# Fitting an Antibody to the Helices and Loops of a DUF4180 Protein

The target is a DUF4180 domain-containing protein from Chlorobiaceae, and the binder is an antibody Fv. Every structure and every outcome below is computed; none has been measured in an assay. Residues are numbered sequentially along each chain shown.

Target sequence: MGIQYTLKIDGDILFVTASGSDESPSDVEEYTSALLKICLENGVRRALCDETAVTTSLNTLDTYEIGMFLSKTIPTWLKIAIVFDPDTSFDLRFFESLVVNRGQQIKIFADTGSAMTWLLD

Starting design: VH: EVQLLESGGGLVQPGGSLRLSCAASGFTISSYAMSWVRQAPGKGLEWVSAILPYADIGYYADSVKGRFTISRDNSKNTLYLQMNSLRDEDTAVYYCAKEGEDGPGNGLEDWGQGTLVTVSS VL: DIQMTQSPSSLSASVGDRVTITCQASQDINKYLNWYQQRPGKAPKLLIFEATSLQTGVPSRFSGSGSGTDFTFTISSLQPEDIATYYCQQGSSPRLTFGQGTKLEIK

Predicted starting complex, target first:
Amino acid sequence: MGIQYTLKIDGDILFVTASGSDESPSDVEEYTSALLKICLENGVRRALCDETAVTTSLNTLDTYEIGMFLSKTIPTWLKIAIVFDPDTSFDLRFFESLVVNRGQQIKIFADTGSAMTWLLD
Amino acid sequence: EVQLLESGGGLVQPGGSLRLSCAASGFTISSYAMSWVRQAPGKGLEWVSAILPYADIGYYADSVKGRFTISRDNSKNTLYLQMNSLRDEDTAVYYCAKEGEDGPGNGLEDWGQGTLVTVSS
Amino acid sequence: DIQMTQSPSSLSASVGDRVTITCQASQDINKYLNWYQQRPGKAPKLLIFEATSLQTGVPSRFSGSGSGTDFTFTISSLQPEDIATYYCQQGSSPRLTFGQGTKLEIK
Repeated sequence: MGIQYTLKIDGDILFVTASGSDESPSDVEEYTSALLKICLENGVRRALCDETAVTTSLNTLDTYEIGMFLSKTIPTWLKIAIVFDPDTSFDLRFFESLVVNRGQQIKIFADTGSAMTWLLD
Repeated sequence: EVQLLESGGGLVQPGGSLRLSCAASGFTISSYAMSWVRQAPGKGLEWVSAILPYADIGYYADSVKGRFTISRDNSKNTLYLQMNSLRDEDTAVYYCAKEGEDGPGNGLEDWGQGTLVTVSS
Repeated sequence: DIQMTQSPSSLSASVGDRVTITCQASQDINKYLNWYQQRPGKAPKLLIFEATSLQTGVPSRFSGSGSGTDFTFTISSLQPEDIATYYCQQGSSPRLTFGQGTKLEIK
């Protein structure tokens, strides 16, 4: 099943609204690769990813694996704000620490307003 | 110590195919974004394609999209450009170039000497 | 894609002259503008990155300035070995684009 998404591009910002479920590392890897290709093909440097409707069944080992994938795959010049449901049981702090290991500009927010403020700074 | 050596250029008829190689030494090719840039005889520089560090995600100028494929073989430390459906306007010297660590804004730090592709009846 | 317009297309100057080349982007590219030198028959060489930063080993007579859409490349005192074509290139978009080049000759 995986992750479904819709897109809008405005200027150099990609806006993503995602839904569905993260049931394996490959679901996240496919989603990430698709979004990166879209950013590259459209010449954008910033993305706001609303993932509040994404559910996750990933365990700690899966989370570590995905974090390492993202920390290697996301270019350091691409600025990404991710909005998660603040009531999620997913360990957002642990995940965030993994993905920024190489100085990536990735940050997790509880709301779109804060996310946009950071993205535009 | 960084060296980039292009090969595989030559004479080919319109509609034909050719694969260019760029052997890299002095750095790990998977750790940097790599680009192909071409220059038609007597003309300026034109970016053709790039591939991200660590991920095998390539992207292309509109003039070559759908016809050219960028790839790399990390075990051989070599970058490739597969060129299909070649046209007269693809005649150029093709350069392999290494992007700086901090992204496309840091420019193309190292270049090969180029390999000539001539598309002619 | 971001269009880069470079001026002049060619110029002649004497040894010791100050040389200025300009580059204009079709949209705001912040500081993400690079300058290259290409000597006849050679591969391009990066001189300046991020509009103003000199690449290692590049003589101090070369400099760059500007931000946003308007950028300037300067050779403070032209030397005979500076005969080349100079290109600007934006890196604001990962889809790189170059100016058309400025051919510099010594009169």

## CDR-L1 beside R45

The first candidate carries a single light-chain mutation, Y32R. Y32 sits in CDR-L1, where its ring packs against target R45, a loop residue. Checked in silico, Y32R looks like a binder upgrade, and it is carried forward. The new R32 still packs on R45, but it also places one positive charge near another. That should be unfavorable, so the contacts do not explain the predicted gain.

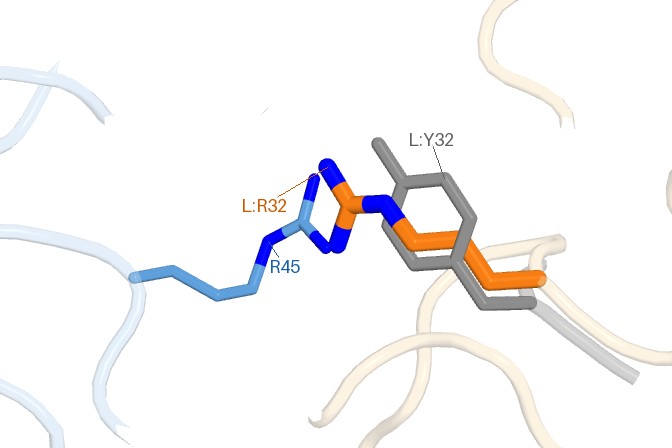
Light-chain Y32R (old side chain gray, new one orange) near target R45 (blue). Throughout, dashed lines are the polar contacts of just the one model drawn; the text goes by what most predictions agree on, which may be fewer bonds.

## CDR-L3 over L40 and W77

The next candidate combines three light-chain mutations: Q55H in CDR-L2, with S93G and P94M in CDR-L3. Q55 has no steady contact with the target, and S93 only grazes target G43. P94 does more, packing on target L40, G43 and W77. Relative to the best design so far, the trio seems to disfavor complex formation with the target strongly, and it is dropped. The model finds no reliable placement for the changed residues, so there are no new contacts to read. The three arrive together, and the result cannot be pinned on any one of them.

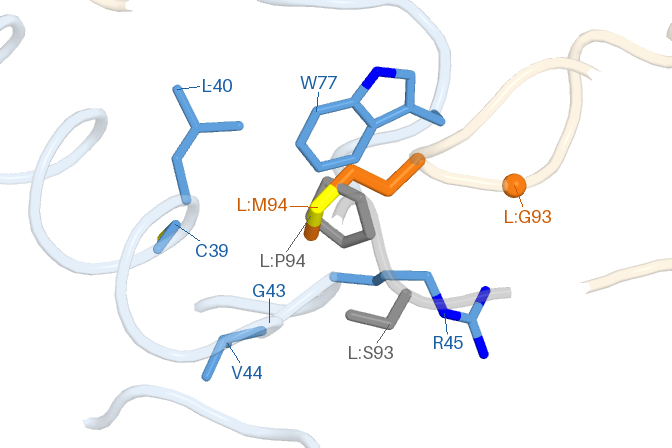
Light-chain P94M and S93G, with target C39, L40, G43, V44, R45 and W77.

Light-chain P94M is then tried alone, again replacing the proline that packs on target L40, G43 and W77. Owing to P94M, the predicted complex weakens by a large margin, and the best design so far keeps its proline. Once more no trustworthy pose emerges. Both side chains are nonpolar, so polarity is not the issue; a likely reason is that methionine is flexible where proline is rigid.

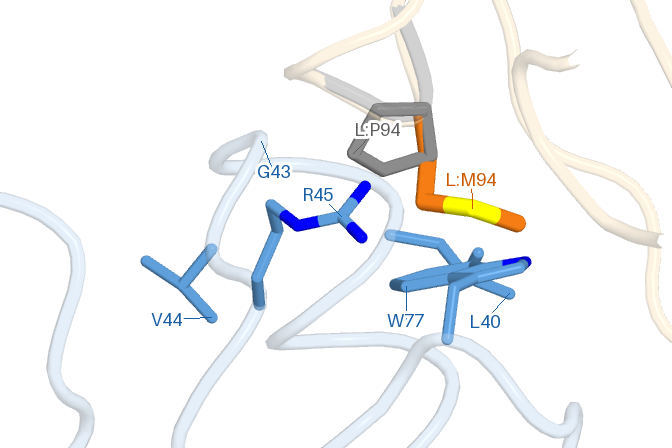
Light-chain P94M, laid onto the earlier design's pose, with target L40, G43, V44, R45 and W77.

## CDR-H3 and its neighbors

Attention moves to the heavy chain with P104S, in CDR-H3. In the best design so far, P104 has no steady contact with the target. Checked in silico, P104S looks like a binder downgrade, and it is set aside. S104 makes no steady contact either, while nearby heavy-chain A55 now packs on target T73, and D102 packs on and hydrogen-bonds to target T76. Contacts are gained and the prediction still falls, so the contacts do not account for it.

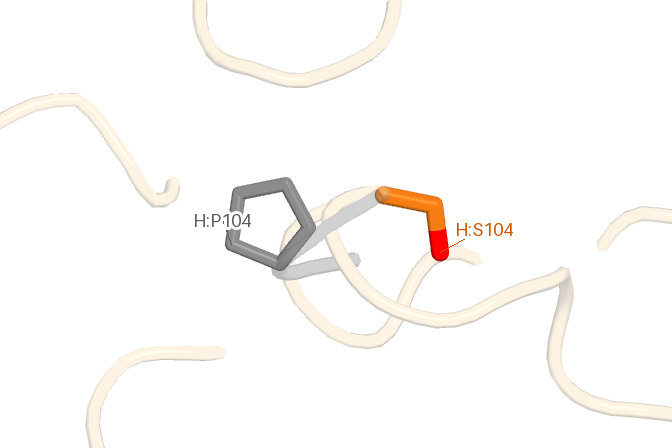
Heavy-chain P104S, with the old binder laid onto the new pose; no target residue is close enough to be drawn.

Another candidate joins heavy-chain Y54R and E101I to light-chain R32Y, which restores the original tyrosine. Y54, in CDR-H2, packs on target K72 and R102. E101, in CDR-H3, has no steady contact, and R32 packs on target R45. Relative to the best design so far, this set seems to disfavor complex formation with the target by a wide margin, so R32 and the other two residues stay. The predicted pose is too uncertain to show what the new side chains do. An arginine at 54 would bring positive charge toward the positive K72 and R102, which may contribute, but the mutations are not separated.

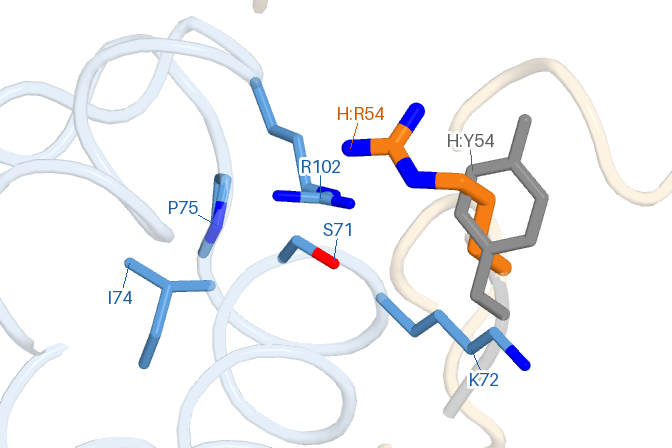
Heavy-chain Y54R, with target S71, K72, I74, P75 and R102.

The following candidate makes three reductions or swaps: heavy-chain A55G, light-chain P94S and light-chain R95K. A55 lightly touches target T73. P94 packs on target L40, G43 and W77, while the side chain of R95 hydrogen-bonds to the backbone of target E41 and packs on E41 and G43. Owing to these mutations, the predicted complex weakens greatly, and none is kept. The model offers no dependable pose. Serine is smaller and more polar than proline, a plausible handicap beside L40 and W77, though the other two mutations may share the blame.

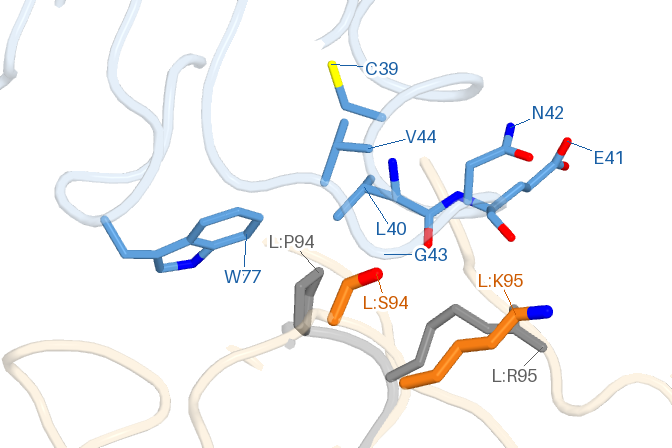
Light-chain P94S and R95K, laid onto the earlier design's pose, with target C39, L40, E41, N42, G43, V44 and W77.

Heavy-chain G107I changes a CDR-H3 glycine that has no steady contact with the target. Checked in silico, it looks like a binder downgrade, and a severe one; the glycine remains. No confident placement is found for I107. Since the glycine touches nothing, the cause is probably indirect: a bulky side chain may disturb the shape of the loop.

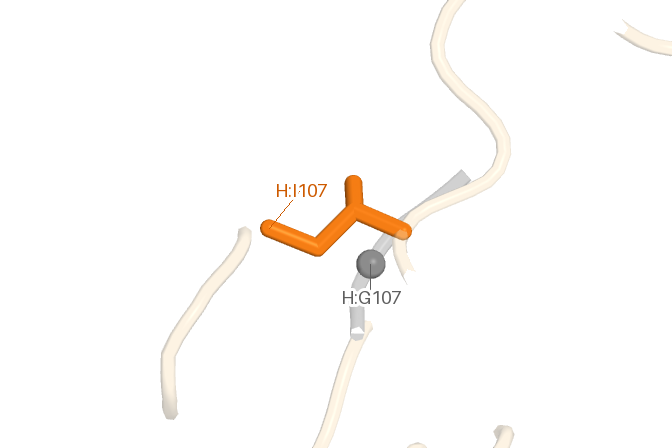
Heavy-chain G107I; no target residue is close enough to be drawn.

## CDR-H2 on the helices, light chain at T76 and W77

Three mutations come next: heavy-chain A55V and Y59S, both in CDR-H2, and light-chain S93G. A55 only brushes target T73, Y59 packs on target L40, and S93 skims target G43. Relative to the best design so far, the combination seems to favor complex formation with the target, and all three are carried forward.

The predicted pose shifts. V55 packs on target F69 and T73, S59 still packs on L40, and the backbone of G93 hydrogen-bonds to W77. Light-chain R32 moves away from R45 and now packs on and hydrogen-bonds to T76. The price is heavy-chain K65's salt bridge with target E41 and Y54's packing on R102. Valine's larger nonpolar surface plausibly suits F69, but no single mutation can claim the gain.

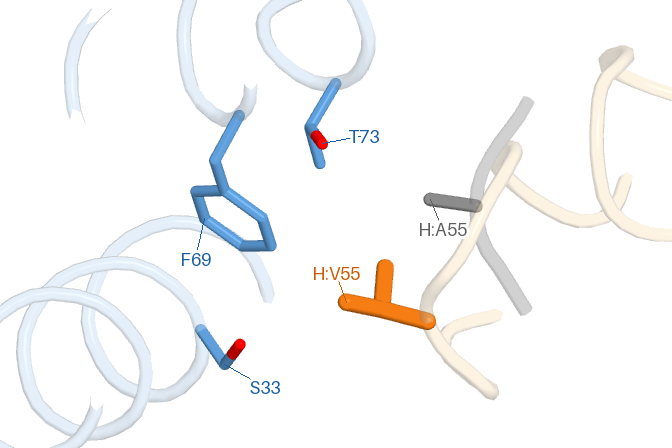
Heavy-chain A55V, with target S33, F69 and T73.

In this new setting, light-chain P94M is tested alone once more. P94 still packs on target L40, G43 and W77. Owing to P94M, the predicted complex weakens, again by a large margin, and the proline stays. M94 has no reliable pose here either. The same inference holds: a flexible side chain may be a poor substitute for a rigid one.

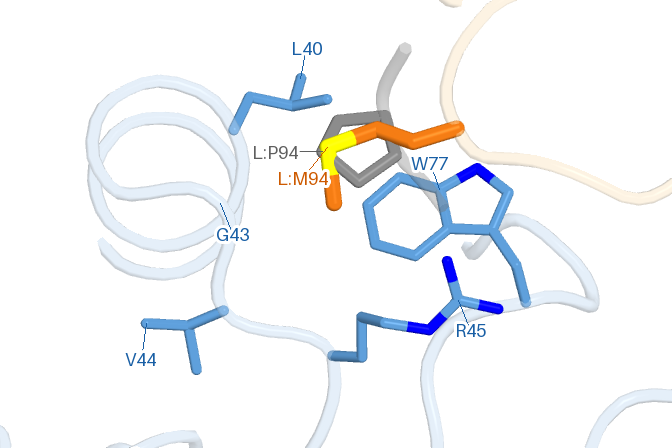
Light-chain P94M, with target L40, G43, V44, R45 and W77.

Light-chain R32Y now gets a test of its own. R32 packs on target T76 and W77 and makes two hydrogen bonds to T76, one of them to its backbone. Checked in silico, R32Y looks like a binder downgrade, so the arginine is retained. Y32 keeps the packing and the hydrogen bond to T76's backbone and adds one to target Q105, but loses the other bond to T76. That lost bond may matter, although the gain at Q105 makes the balance hard to judge.

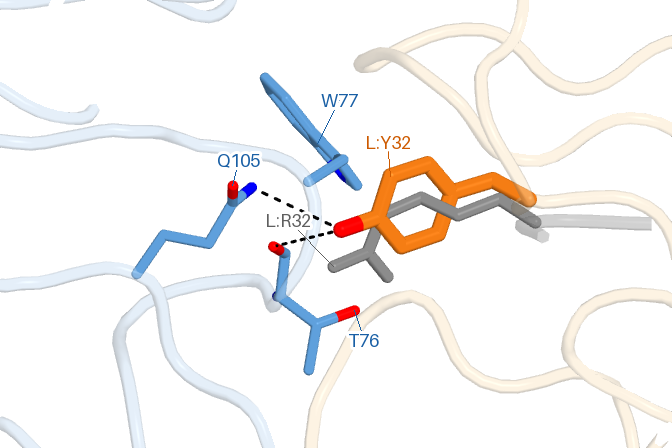
Light-chain R32Y, with target T76, W77 and Q105.

Heavy-chain Y54L returns to CDR-H2, where Y54 packs on target K72. Relative to the best design so far, Y54L seems to favor complex formation with the target, and it is carried forward. L54 keeps the contact with K72 and adds packing on F69. The likely reason is simple: a nonpolar side chain suits the nonpolar ring of F69.

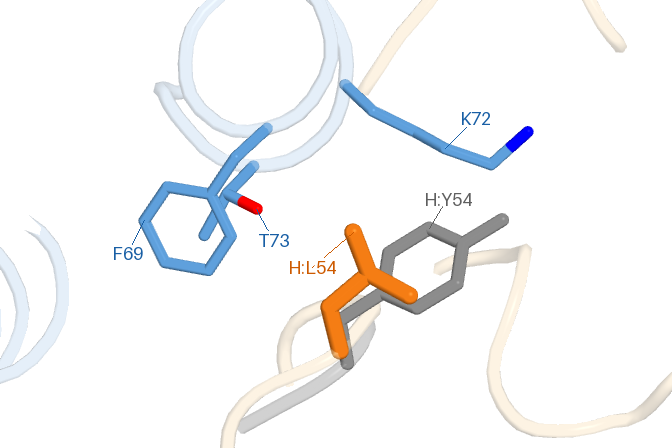
Heavy-chain Y54L, with target F69, K72 and T73.

A further trio pairs heavy-chain P53A and S59Y with light-chain P94M. P53 barely reaches target K72 and T73, S59 packs on L40, and P94 packs on L40 and W77. Owing to the trio, the predicted complex weakens, and the best design so far is unchanged.

This time there is a pose to inspect. M94 packs on L40, G43 and W77, Y59 still packs on L40, and A53 packs on K72 while its backbone hydrogen-bonds to T73. The backbone of heavy-chain S31 also gains a hydrogen bond to K72. Against that, heavy-chain P104 loses its backbone hydrogen bonds to T76, and light-chain R32 loses its packing on W77. Those losses may outweigh the gains, but the mutations cannot be told apart.

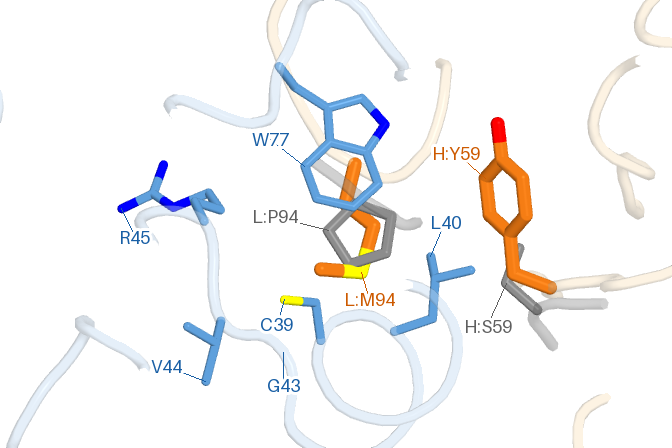
Light-chain P94M and heavy-chain S59Y, with target C39, L40, G43, V44, R45 and W77.

## CDR-H3 and CDR-L3 at the loops

Heavy-chain P104S is revisited in the shifted pose. P104 now packs on target T73, I74 and P75, and its backbone makes two hydrogen bonds to T76. Checked in silico, P104S looks like a wash, and the proline is kept. S104 has no steady contact, while the backbone of S31 gains a hydrogen bond to K72. That single gain may offset some of the loss, but the contacts do not fully explain so even a result.

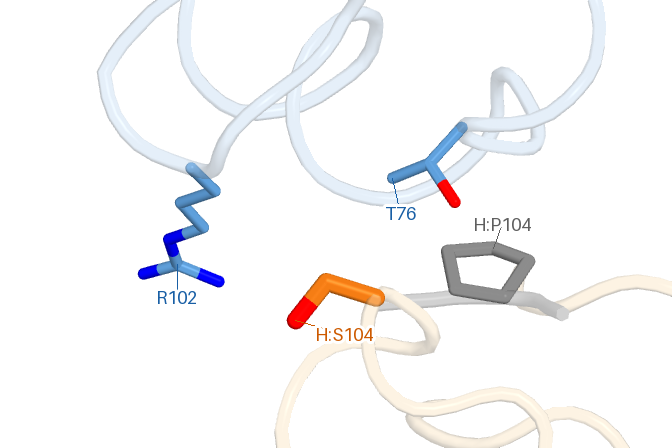
Heavy-chain P104S, with the old binder laid onto the new pose and target T76 and R102.

Light-chain S92A trims a CDR-L3 residue whose backbone hydrogen-bonds to target R45. Relative to the best design so far, S92A seems to leave complex formation with the target unaffected, and it is not adopted. A92 makes the same backbone hydrogen bond, which fits the result: the serine's hydroxyl is not needed for that contact.

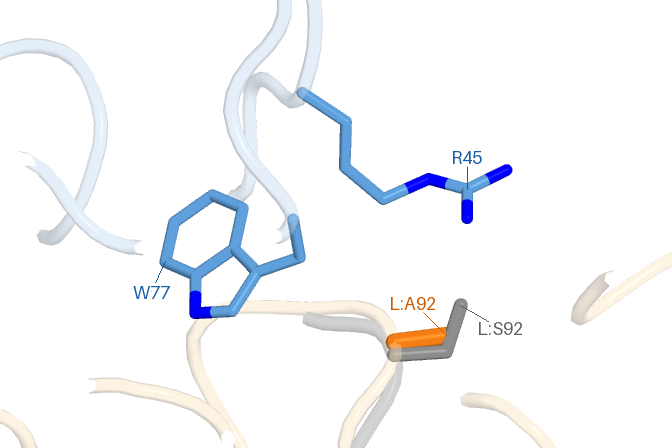
Light-chain S92A, with target R45 and W77.

Heavy-chain G103I alters a CDR-H3 glycine without steady target contact. Owing to G103I, the predicted complex stays intact much as before, and the glycine is kept. I103 touches nothing steadily either, yet neighboring P104 loses its packing on P75 and its hydrogen bonds to T76. Why those losses cost so little is not clear from the contacts.

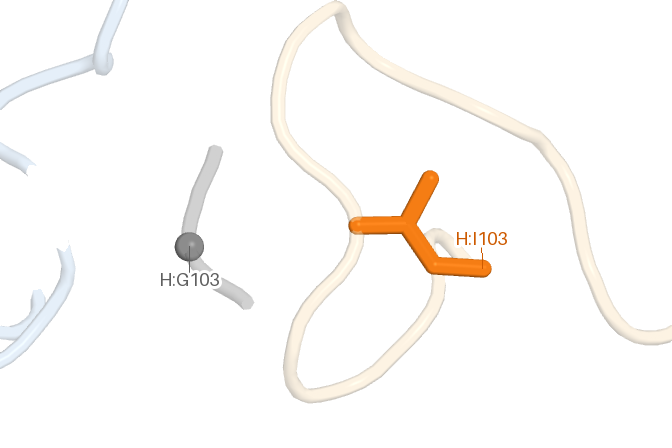
Heavy-chain G103I, with the old binder laid onto the new pose; no target residue is close enough to be drawn.

The best design overall therefore carries heavy-chain Y54L, A55V and Y59S with light-chain Y32R and S93G. It is predicted to be far better than the starting design.

Final design: VH: EVQLLESGGGLVQPGGSLRLSCAASGFTISSYAMSWVRQAPGKGLEWVSAILPLVDIGSYADSVKGRFTISRDNSKNTLYLQMNSLRDEDTAVYYCAKEGEDGPGNGLEDWGQGTLVTVSS VL: DIQMTQSPSSLSASVGDRVTITCQASQDINKRLNWYQQRPGKAPKLLIFEATSLQTGVPSRFSGSGSGTDFTFTISSLQPEDIATYYCQQGSGPRLTFGQGTKLEIK

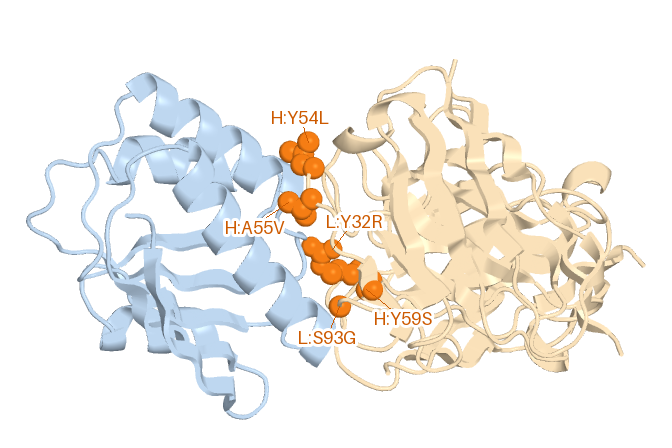
The whole final complex, target pale blue and binder pale orange, with side chains that differ from the start as orange spheres.

## What this target wants from a binder

The predictions favor a nonpolar CDR-H2 laid along the target's helices. Heavy-chain L52 packs on L36 and L40, and I57 on S33 and K37; neither was varied. At 54, leucine is favored over tyrosine, reaching F69 as well as K72. Arginine there is a doubtful choice beside K72, though it was tried only in company. Valine at 55 reaches F69 and T73, and a small serine at 59 is enough to touch L40, but both arrived in a group, so their separate worth is unproven.

On the light chain, the predictions favor arginine at 32, which packs on T76 and W77 and hydrogen-bonds to T76. They also favor proline at 94, against L40 and W77. Methionine there fared much worse alone in two settings, and making the same contacts did not rescue it in a combination. Glycine at 93 offers a backbone hydrogen bond to W77, but its own contribution is not isolated. At 92 the backbone does the work at R45, so serine and alanine serve about equally.

CDR-H3 calls for more caution. Proline at 104 makes many contacts, yet serine there was worse in one pose and equal in another. Isoleucine is tolerated at 103 but best avoided at 107, where glycine seems important without touching the target.